Mutating an antibody Fv against Immunity protein 50

Target, bacterial Immunity protein 50: MKYIAQIIEFNEDLEFILKIKVRNEILEVFSSSIPSCIDLKKNYLIDLEATIFDNYLIEKIHYPHQIKQIDNSLRYEIIGYLKEGKIDVNGLIFEDDILNRDFFYLDNNTVKWTIDRINADFDDRD

Starting Fv, with heavy (HC) and light (LC) chains each numbered sequentially: VH: QVQLVQSGAEVKKPGASVKVSCKASGYTFFDHQLNWVRQAPGQGLEWMGEIDPFFGSTYYDEKFQGRVTMTRDTSISTAYMELSRLRSDDTAVYYCARADEEYPINFDYWGQGTTVTVSS VL: DIQMTQSPSFLSASVGDRVTITCRASQSNSNLFAWYQQKPEKAPKRLIYKASTLQSGVPSRFSGSGSGTEFTLTISSLQPEDFATYYCQQQLFDTYTFGQGTKLEIK

In silico complex, binder last:
Amino acid sequence: MKYIAQIIEFNEDLEFILKIKVRNEILEVFSSSIPSCIDLKKNYLIDLEATIFDNYLIEKIHYPHQIKQIDNSLRYEIIGYLKEGKIDVNGLIFEDDILNRDFFYLDNNTVKWTIDRINADFDDRD
Amino acid sequence: QVQLVQSGAEVKKPGASVKVSCKASGYTFFDHQLNWVRQAPGQGLEWMGEIDPFFGSTYYDEKFQGRVTMTRDTSISTAYMELSRLRSDDTAVYYCARADEEYPINFDYWGQGTTVTVSS
Amino acid sequence: DIQMTQSPSFLSASVGDRVTITCRASQSNSNLFAWYQQKPEKAPKRLIYKASTLQSGVPSRFSGSGSGTEFTLTISSLQPEDFATYYCQQQLFDTYTFGQGTKLEIK
């Protein structure tokens, strides 16, 4: 899903890790496509994508929608609405084919979804 | 052929609410976000907010937060914008506009506009 | 925070003239710019997107250019049907921002 984001900070000691602001959220993300010349005043067009490496953790929940970083990691707990392989959390939409293939019984419910990291792909237009 | 057809002109008193409809045709309703933009007489364009038709989730400009509600009915491919606690400075033409699928930051098709007049 | 300044606000020109409208943003942009034409009592129509890409069906006398903080719309040879108000647009942060408009009238 494509969004406009600002790069808030990056740590040159942690290659591929940056902090971005997108909509009302500040997210620490992984990116292998970080612009060679970072401009903190520039608006970037990015794709956001959730990554799960091993354990797929998802369950039905009754709780306000939120996206919350798990202590000292790149992992996130996403509480949002699941529909047809997509999860919406306050206007940020993440999708995974596994959600529709293996977890369609949770479809049309609020779910708690634990992901290993958020990937950001920068559109290199210039 | 893509079309966005809006409901007719409205005259309202201060303190009332107005609900404007926007019926989409000629494309898959879920594939594009819809936006509402208003234009006061003799003024420029002012973005109000967006709705994702798939989820029904919304994002409003801060100056309309608390007064605007955007909804849709997917069964009839129609979006709605409701503005409450109307004031005389809400007199404007209200447009719905379709976001480009590849470049969602621009509006490729617009409705014809709905004139809302707020007067005592 | 983010300002869009469109100039001129008003322009009087003759058929056949070359017309240039400028839009300046207070922050750098990744060419996420569009230009709209609005005729009296009509909805806006997209002319140009991605700063320089001409919308299908728009006459080739219209062109867009620019990057960073300054973008231009050029009409190479003004025609009678080009009387309109022209708006630039960008999305900065989480809001859509339009320029204040340039009203183009025949001299």
């Amino acid at each position: 899903m494509k969004y406009i984001a600002q790069i808030i900070e990056f740590n040159e000691d942690l290659e591929f890790i940056l902090k971005i602001k997108v909509r009302n959220e500040i997210l620490e993300v992984f990116s292998s496509s970080i612009p060679s010349c970072i401009d903190l005043k520039k608006n970037y067009l990015i794709d956001l994508e959730a990554t799960i490496f091993d354990n797929y953790l998802i369950e039905k929940i009754h709780y306000p929608h939120q996206i919350k970083q798990i202590d000292n990691s790149l992992r996130y707990e996403i509480i949002g609405y699941l529909k047809e392989g997509k999860i919406d959390v306050n206007g940020l939409i993440f999708e995974d084919d596994i959600l529709n293939r293996d977890f369609f019984y949770l479809d049309n419910n609020t779910v708690k979804w634990t992901i290993d990291r958020i990937n950001a792909d920068f559109d290199d237009r210039d | 052929q893509v079309q966005l057809v809006q409901s007719g002109a409205e005259v309202k008193k201060p303190g009332a609410s107005v609900k404007v409809s926007c019926k989409a045709s000629g494309y898959t309703f879920f594939d594009h976000q819809l936006n509402w933009v208003r234009q006061a007489p003799g003024q420029g364009l002012e973005w109000m907010g967006e709705i994702d038709p798939f989820f029904g989730s919304t994002y409003y400009d801060e100056k309309f937060q608390g007064r605007v509600t955007m909804t849709r009915d997917t069964s009839i491919s129609t979006a709605y914008m409701e503005l409450s606690r109307l004031r005389s400075d809400d007199t404007a033409v209200y447009y719905c506009a379709r976001a480009d699928e590849e470049y969602p930051i621009n509006f490729d098709y617009w409705g014809q506009g709905t004139t809302v007049t707020v007067s005592s | 925070d983010i300002q869009m300044t469109q100039s001129p606000s008003f322009l009087s020109a003759s058929v056949g003239d070359r017309v240039t409208i400028t839009c300046r943003a207070s922050q750098s942009n990744s060419n996420l710019f569009a230009w709209y034409q609005q005729k009296p009592e009509k909805a806006p129509k997209r002319l140009i997107y991605k700063a320089s890409t001409l919308q299908s069906g728009v006459p080739s006398r219209f062109s867009g250019s620019g990057s960073g903080t300054e973008f231009t719309l050029t009409i190479s040879s003004l025609q009678p049907e080009d009387f309109a108000t022209y708006y630039c647009q960008q999305q900065l942060f989480d809001t859509y921002t339009f320029g204040q408009g340039t009203k183009l009238e025949i001299k």

All structures and effects here are model predictions, untested by experiment.

Do HC Y103->G and LC T95->Q impair binding to the target? Prediction: No; binding is left about the same. Neither original residue holds a steady contact, and the glycine only grazes target K2. HC P104 gains target I4 and L45, but HC I105 loses I4 and LC F93 loses target K21. The starting design remains the parent sequence.

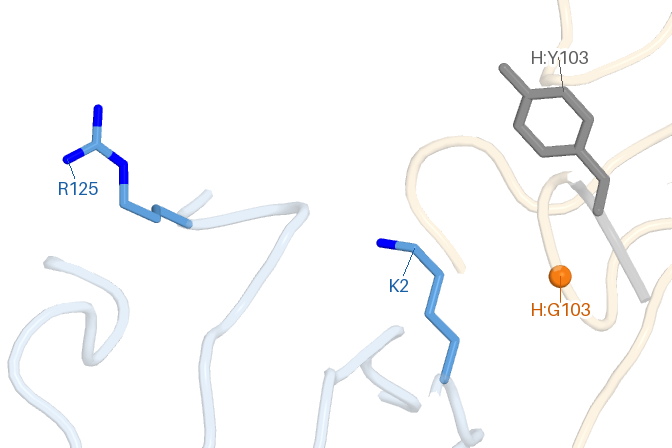
HC Y103->G beside target K2 and R125, with the old side chain gray, the new orange and the target blue. The close-ups each come from a single predicted structure, whose polar contacts are dashed; a bond that most other predictions lack is treated as absent in the text.

What's the effect of LC L92->Y and LC F93->S on binding? Prediction: Neutral. In CDR-L3, tyrosine lies against target N43 as leucine does, while serine gives up the ring's contacts with target Q6 and K21. That ring may be dispensable, unless the tyrosine compensates. Neither mutation is kept.

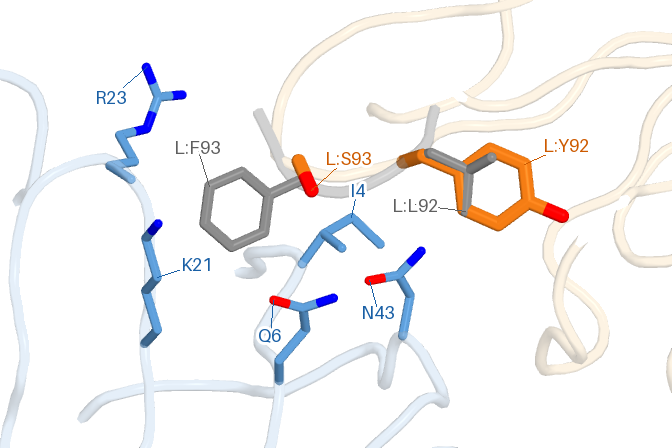
LC L92->Y and F93->S with target Q6, K21 and N43.

What do HC D52->E and HC Y103->G do to the strength of the complex? Prediction: They strengthen it. In CDR-H2, the longer glutamate rests on target I93, which aspartate hardly reaches. HC F55 adds target I87, and HC P104 meets target Y3 and I4 as HC I105 leaves I4. The glycine also appears in a neutral mutant, which points toward the glutamate without isolating it. Both enter the parent sequence.

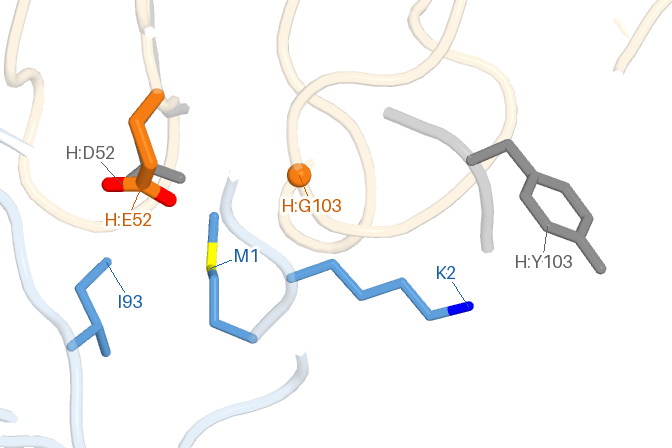
HC D52->E and Y103->G with target M1, K2 and I93.

Do HC F55->Y and HC P104->V impair binding? Prediction: Yes, severely. In the parent sequence, HC F55 nestles among target Y81, K83, K86, I87, D88 and I93, and the CDR-H3 proline covers target K2, Y3 and I4. The mutant cannot be placed reliably. A poorly accommodated hydroxyl or a loosened loop could be responsible.

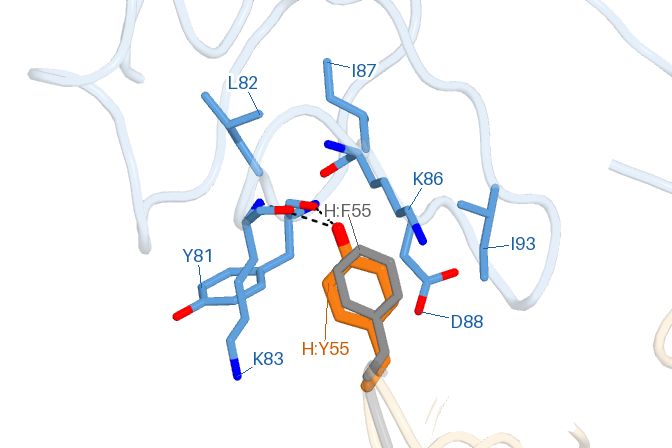
HC F55->Y with target Y81, K83, K86, I87, D88 and I93.

What's the effect on binding of HC E52->I, E102->W and G103->E with LC S30->Y? Prediction: Strongly negative. The new HC side chains pack against target M1, K2 and I93. However, LC position 30 trades a backbone hydrogen bond with target N43 for contact with D124, and HC F55 loses target I87. These losses may outweigh the added packing, though no single mutation can be blamed.

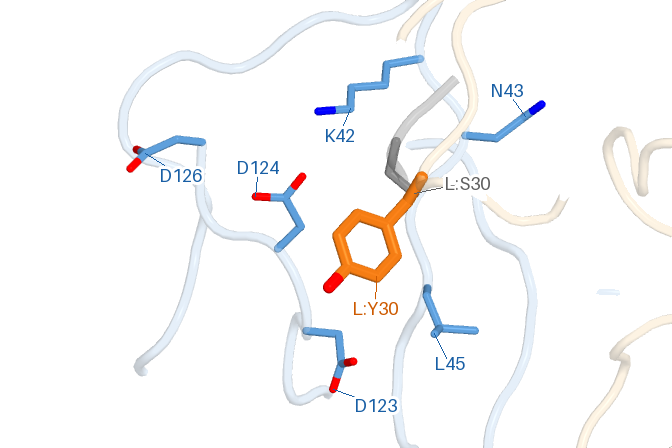
LC S30->Y with target K42, N43 and D124.

What does HC F54->A do to the strength of the complex? Prediction: Weakens it greatly. This CDR-H2 phenylalanine lies across target K83, E84 and K86 and makes a backbone hydrogen bond to K83. With alanine, no dependable pose emerges. The ring probably matters because it covers the hydrocarbon stems of those charged side chains.

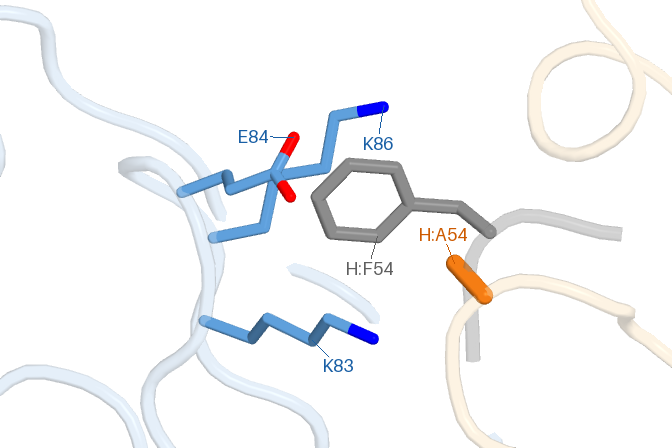
HC F54->A with target K83, E84 and K86.

Does HC F55->K impair binding? Prediction: Yes, binding is badly impaired. The model finds no convincing placement. A flexible cation replaces the ring beside target K83 and K86, so lost nonpolar packing and charge repulsion are both plausible causes.

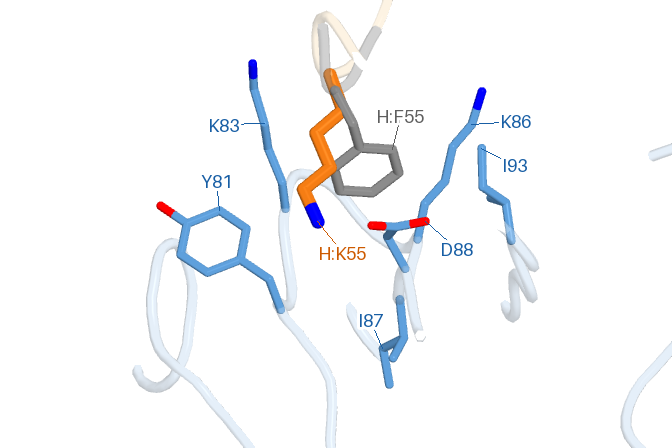
HC F55->K with target Y81, K83, K86 and I93.

What's the effect on binding of HC F54->E and F55->Y with LC N29->R and F93->L? Prediction: Strongly negative. Both CDR-H2 phenylalanines change, along with LC residues near target N43 and Q6, and the pose becomes uncertain. Given the alanine result, losing the HC F54 ring may be enough.

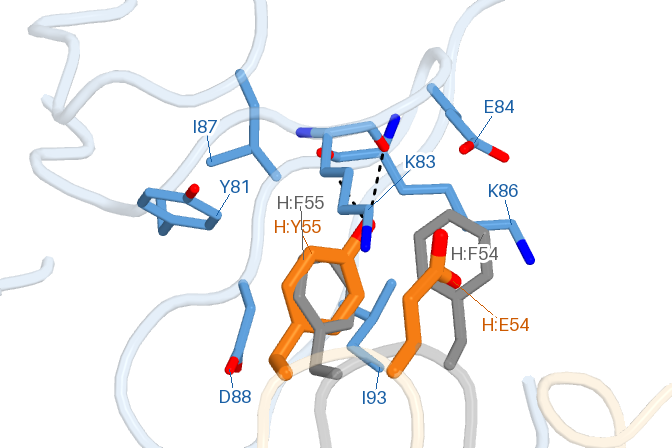
HC F54->E and F55->Y with target Y81, K83, E84 and K86.

What does HC S57->L do to the strength of the complex? Prediction: Strengthens it. Serine only brushes target D88, whereas leucine packs against both D88 and I93. It likely extends the nonpolar patch that HC F55 forms on these strands. The mutation joins the parent sequence.

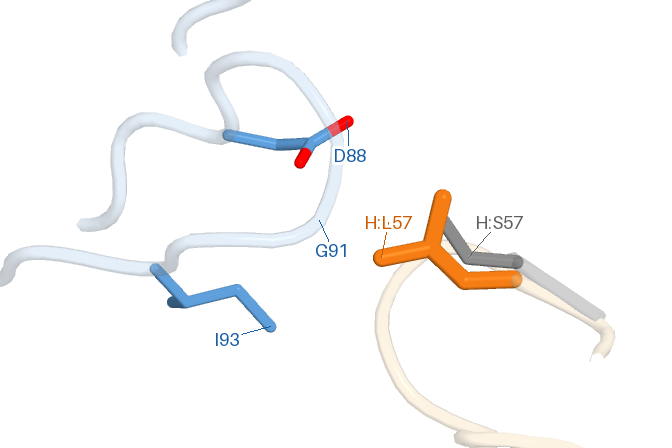
HC S57->L with target D88, G91 and I93.

Do HC F55->Y, E101->D and P104->V with LC D94->Y impair binding? Prediction: Yes, binding is impaired. The Fv docks differently, with HC Y55 over target I4, N43 and L45, away from the phenylalanine's site. Salt bridges from HC E101 to target K2 and from LC D94 to target R23 disappear. With the whole pose changed, individual effects cannot be separated.

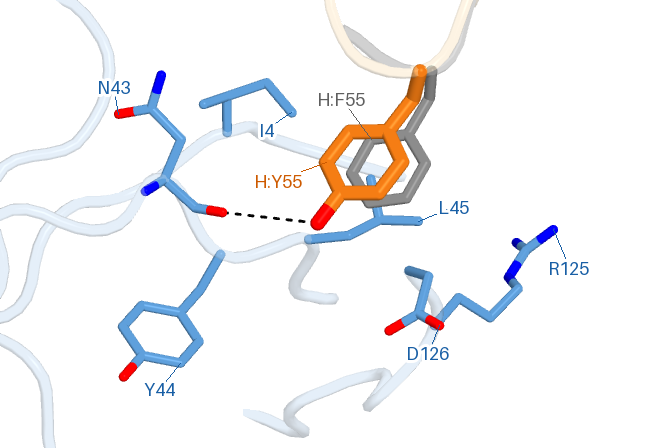
HC F55->Y with target I4, N43 and L45, the parent overlaid on the mutant's pose.

What's the effect of HC F54->Y on binding? Prediction: Strongly negative. One added hydroxyl shifts the pose. The ring leaves target K83 and K86 for N43, HC F55 loses target I87, and HC L57 loses target D88 and I93. An aromatic ring alone is apparently insufficient, and the site seems to prefer a wholly nonpolar one.

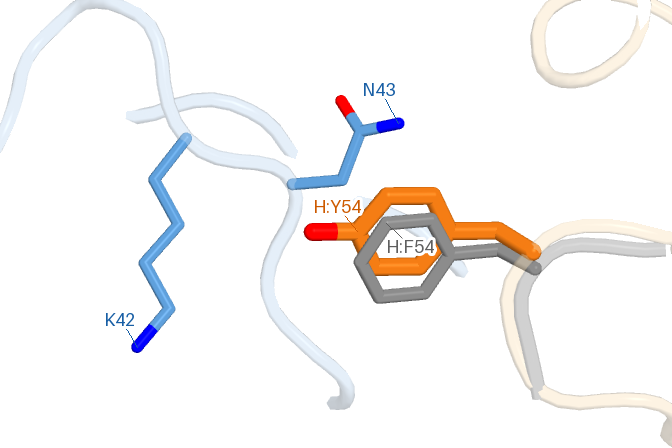
HC F54->Y with target K42 and N43, the parent overlaid on the mutant's pose.

What do HC G103->Y and I105->V with LC Q91->M and L92->S do to the strength of the complex? Prediction: They strengthen it. The restored tyrosine now lies on target L45 and D123, while the smaller valine eases away from L45, perhaps making room. Methionine keeps the contact with target I4, and serine hydrogen-bonds to target N43. HC E102 takes over the salt bridge to target K2 from HC E101 and adds a backbone hydrogen bond, although HC P104 loses target Y3 and I4. The four mutations share the credit and pass into the parent sequence.

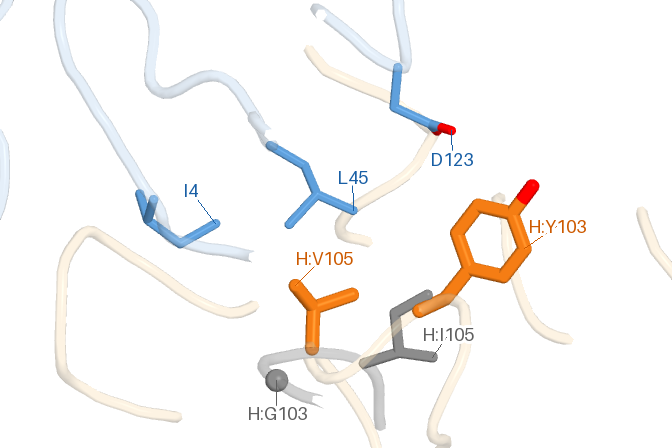
HC G103->Y and I105->V with target I4, L45 and D123.

Do HC L57->S and Y103->L with LC L32->R and F93->W impair binding? Prediction: Yes, severely. Arginine gains a salt bridge to target D124, and tryptophan spreads over target I4, A5, Q6 and K21, so the new contacts do not explain the drop. It may reflect the loss of HC L57's packing and of the hydrogen bonds from HC E102 to target K2 and LC S92 to target N43.

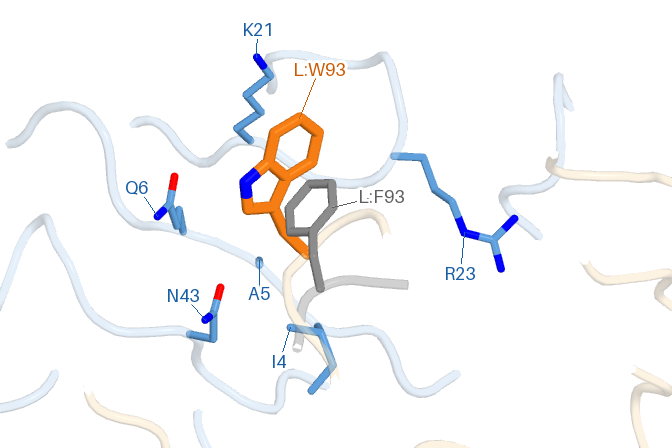
LC F93->W with target I4, A5, Q6 and K21.

What's the effect of HC F55->E and LC S30->K on binding? Prediction: Strongly negative. No trustworthy pose is found. LC S30 only skims target D124, so suspicion falls on the lost ring. Since lysine also fares badly at HC 55, missing nonpolar packing is a likelier cause than the sign of the charge.

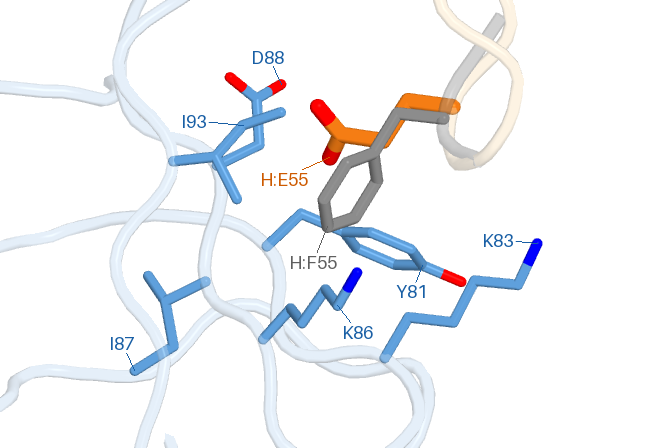
HC F55->E with target Y81, K83, D88 and I93.

What do HC F54->Y and LC N29->G, S92->T and D94->N do to the strength of the complex? Prediction: They weaken it greatly. In a different pose, HC Y54 again sits at target N43, as it does when introduced alone. LC positions 29 and 92 lose their hydrogen bonds to that residue, and LC 94 keeps only a hydrogen bond to target R23 in place of a salt bridge.

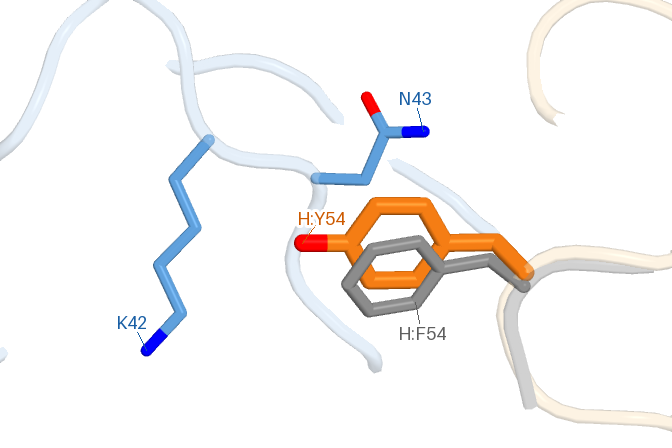
HC F54->Y beside target K42 and N43, the parent overlaid on the mutant's pose.

Do HC E50->D, F55->V and V105->D with LC S92->M impair binding? Prediction: Yes, drastically. The complex is too uncertain for contacts to be read. Valine may be too small to replace the ring, aspartate would bring charge near target I4 and L45, and methionine lacks serine's hydroxyl for bonding to target N43.

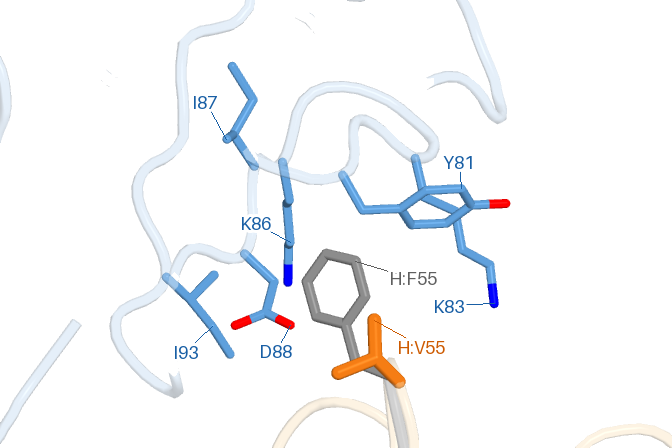
HC F55->V with target Y81, K83, I87 and I93.

The best design carries HC D52->E, S57->L and I105->V with LC Q91->M and L92->S, and has a confidently modelled interface. It is predicted to bind far better than the start: VH: QVQLVQSGAEVKKPGASVKVSCKASGYTFFDHQLNWVRQAPGQGLEWMGEIEPFFGLTYYDEKFQGRVTMTRDTSISTAYMELSRLRSDDTAVYYCARADEEYPVNFDYWGQGTTVTVSS VL: DIQMTQSPSFLSASVGDRVTITCRASQSNSNLFAWYQQKPEKAPKRLIYKASTLQSGVPSRFSGSGSGTEFTLTISSLQPEDFATYYCQQMSFDTYTFGQGTKLEIK

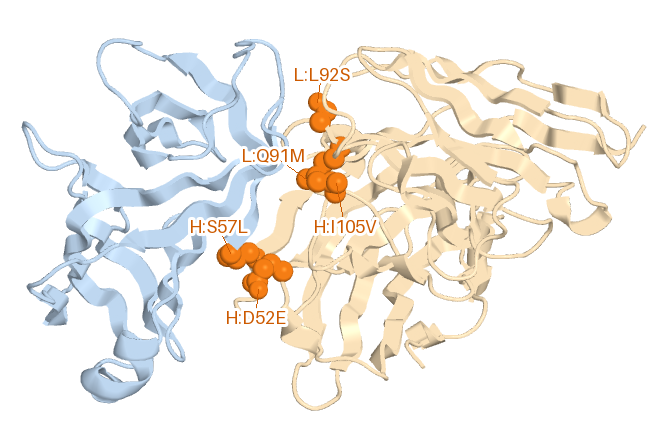
The final complex, target pale blue and binder pale orange, with side chains that differ from the start as orange spheres.

So what does this target want from a binder? Above all, the predictions favor phenylalanine at HC 54 and HC 55, lying on the target surface between Y81 and I93. Leucine at HC 57 extends that patch, and glutamate at HC 52 may help by reaching target I93. With less certainty, since the evidence comes from combined mutations, they favor tyrosine at HC 103 over target L45 with valine at HC 105, nonpolar LC 32 and LC 91 against target I4, and small hydrogen-bonding residues at LC 29 and LC 92 for target N43. Acidic side chains at HC 102 and LC 94 complement target K2 and R23.

The predictions argue against shrinking, charging or hydroxylating either CDR-H2 phenylalanine, and against adding bulky residues elsewhere at the expense of existing packing and hydrogen bonds.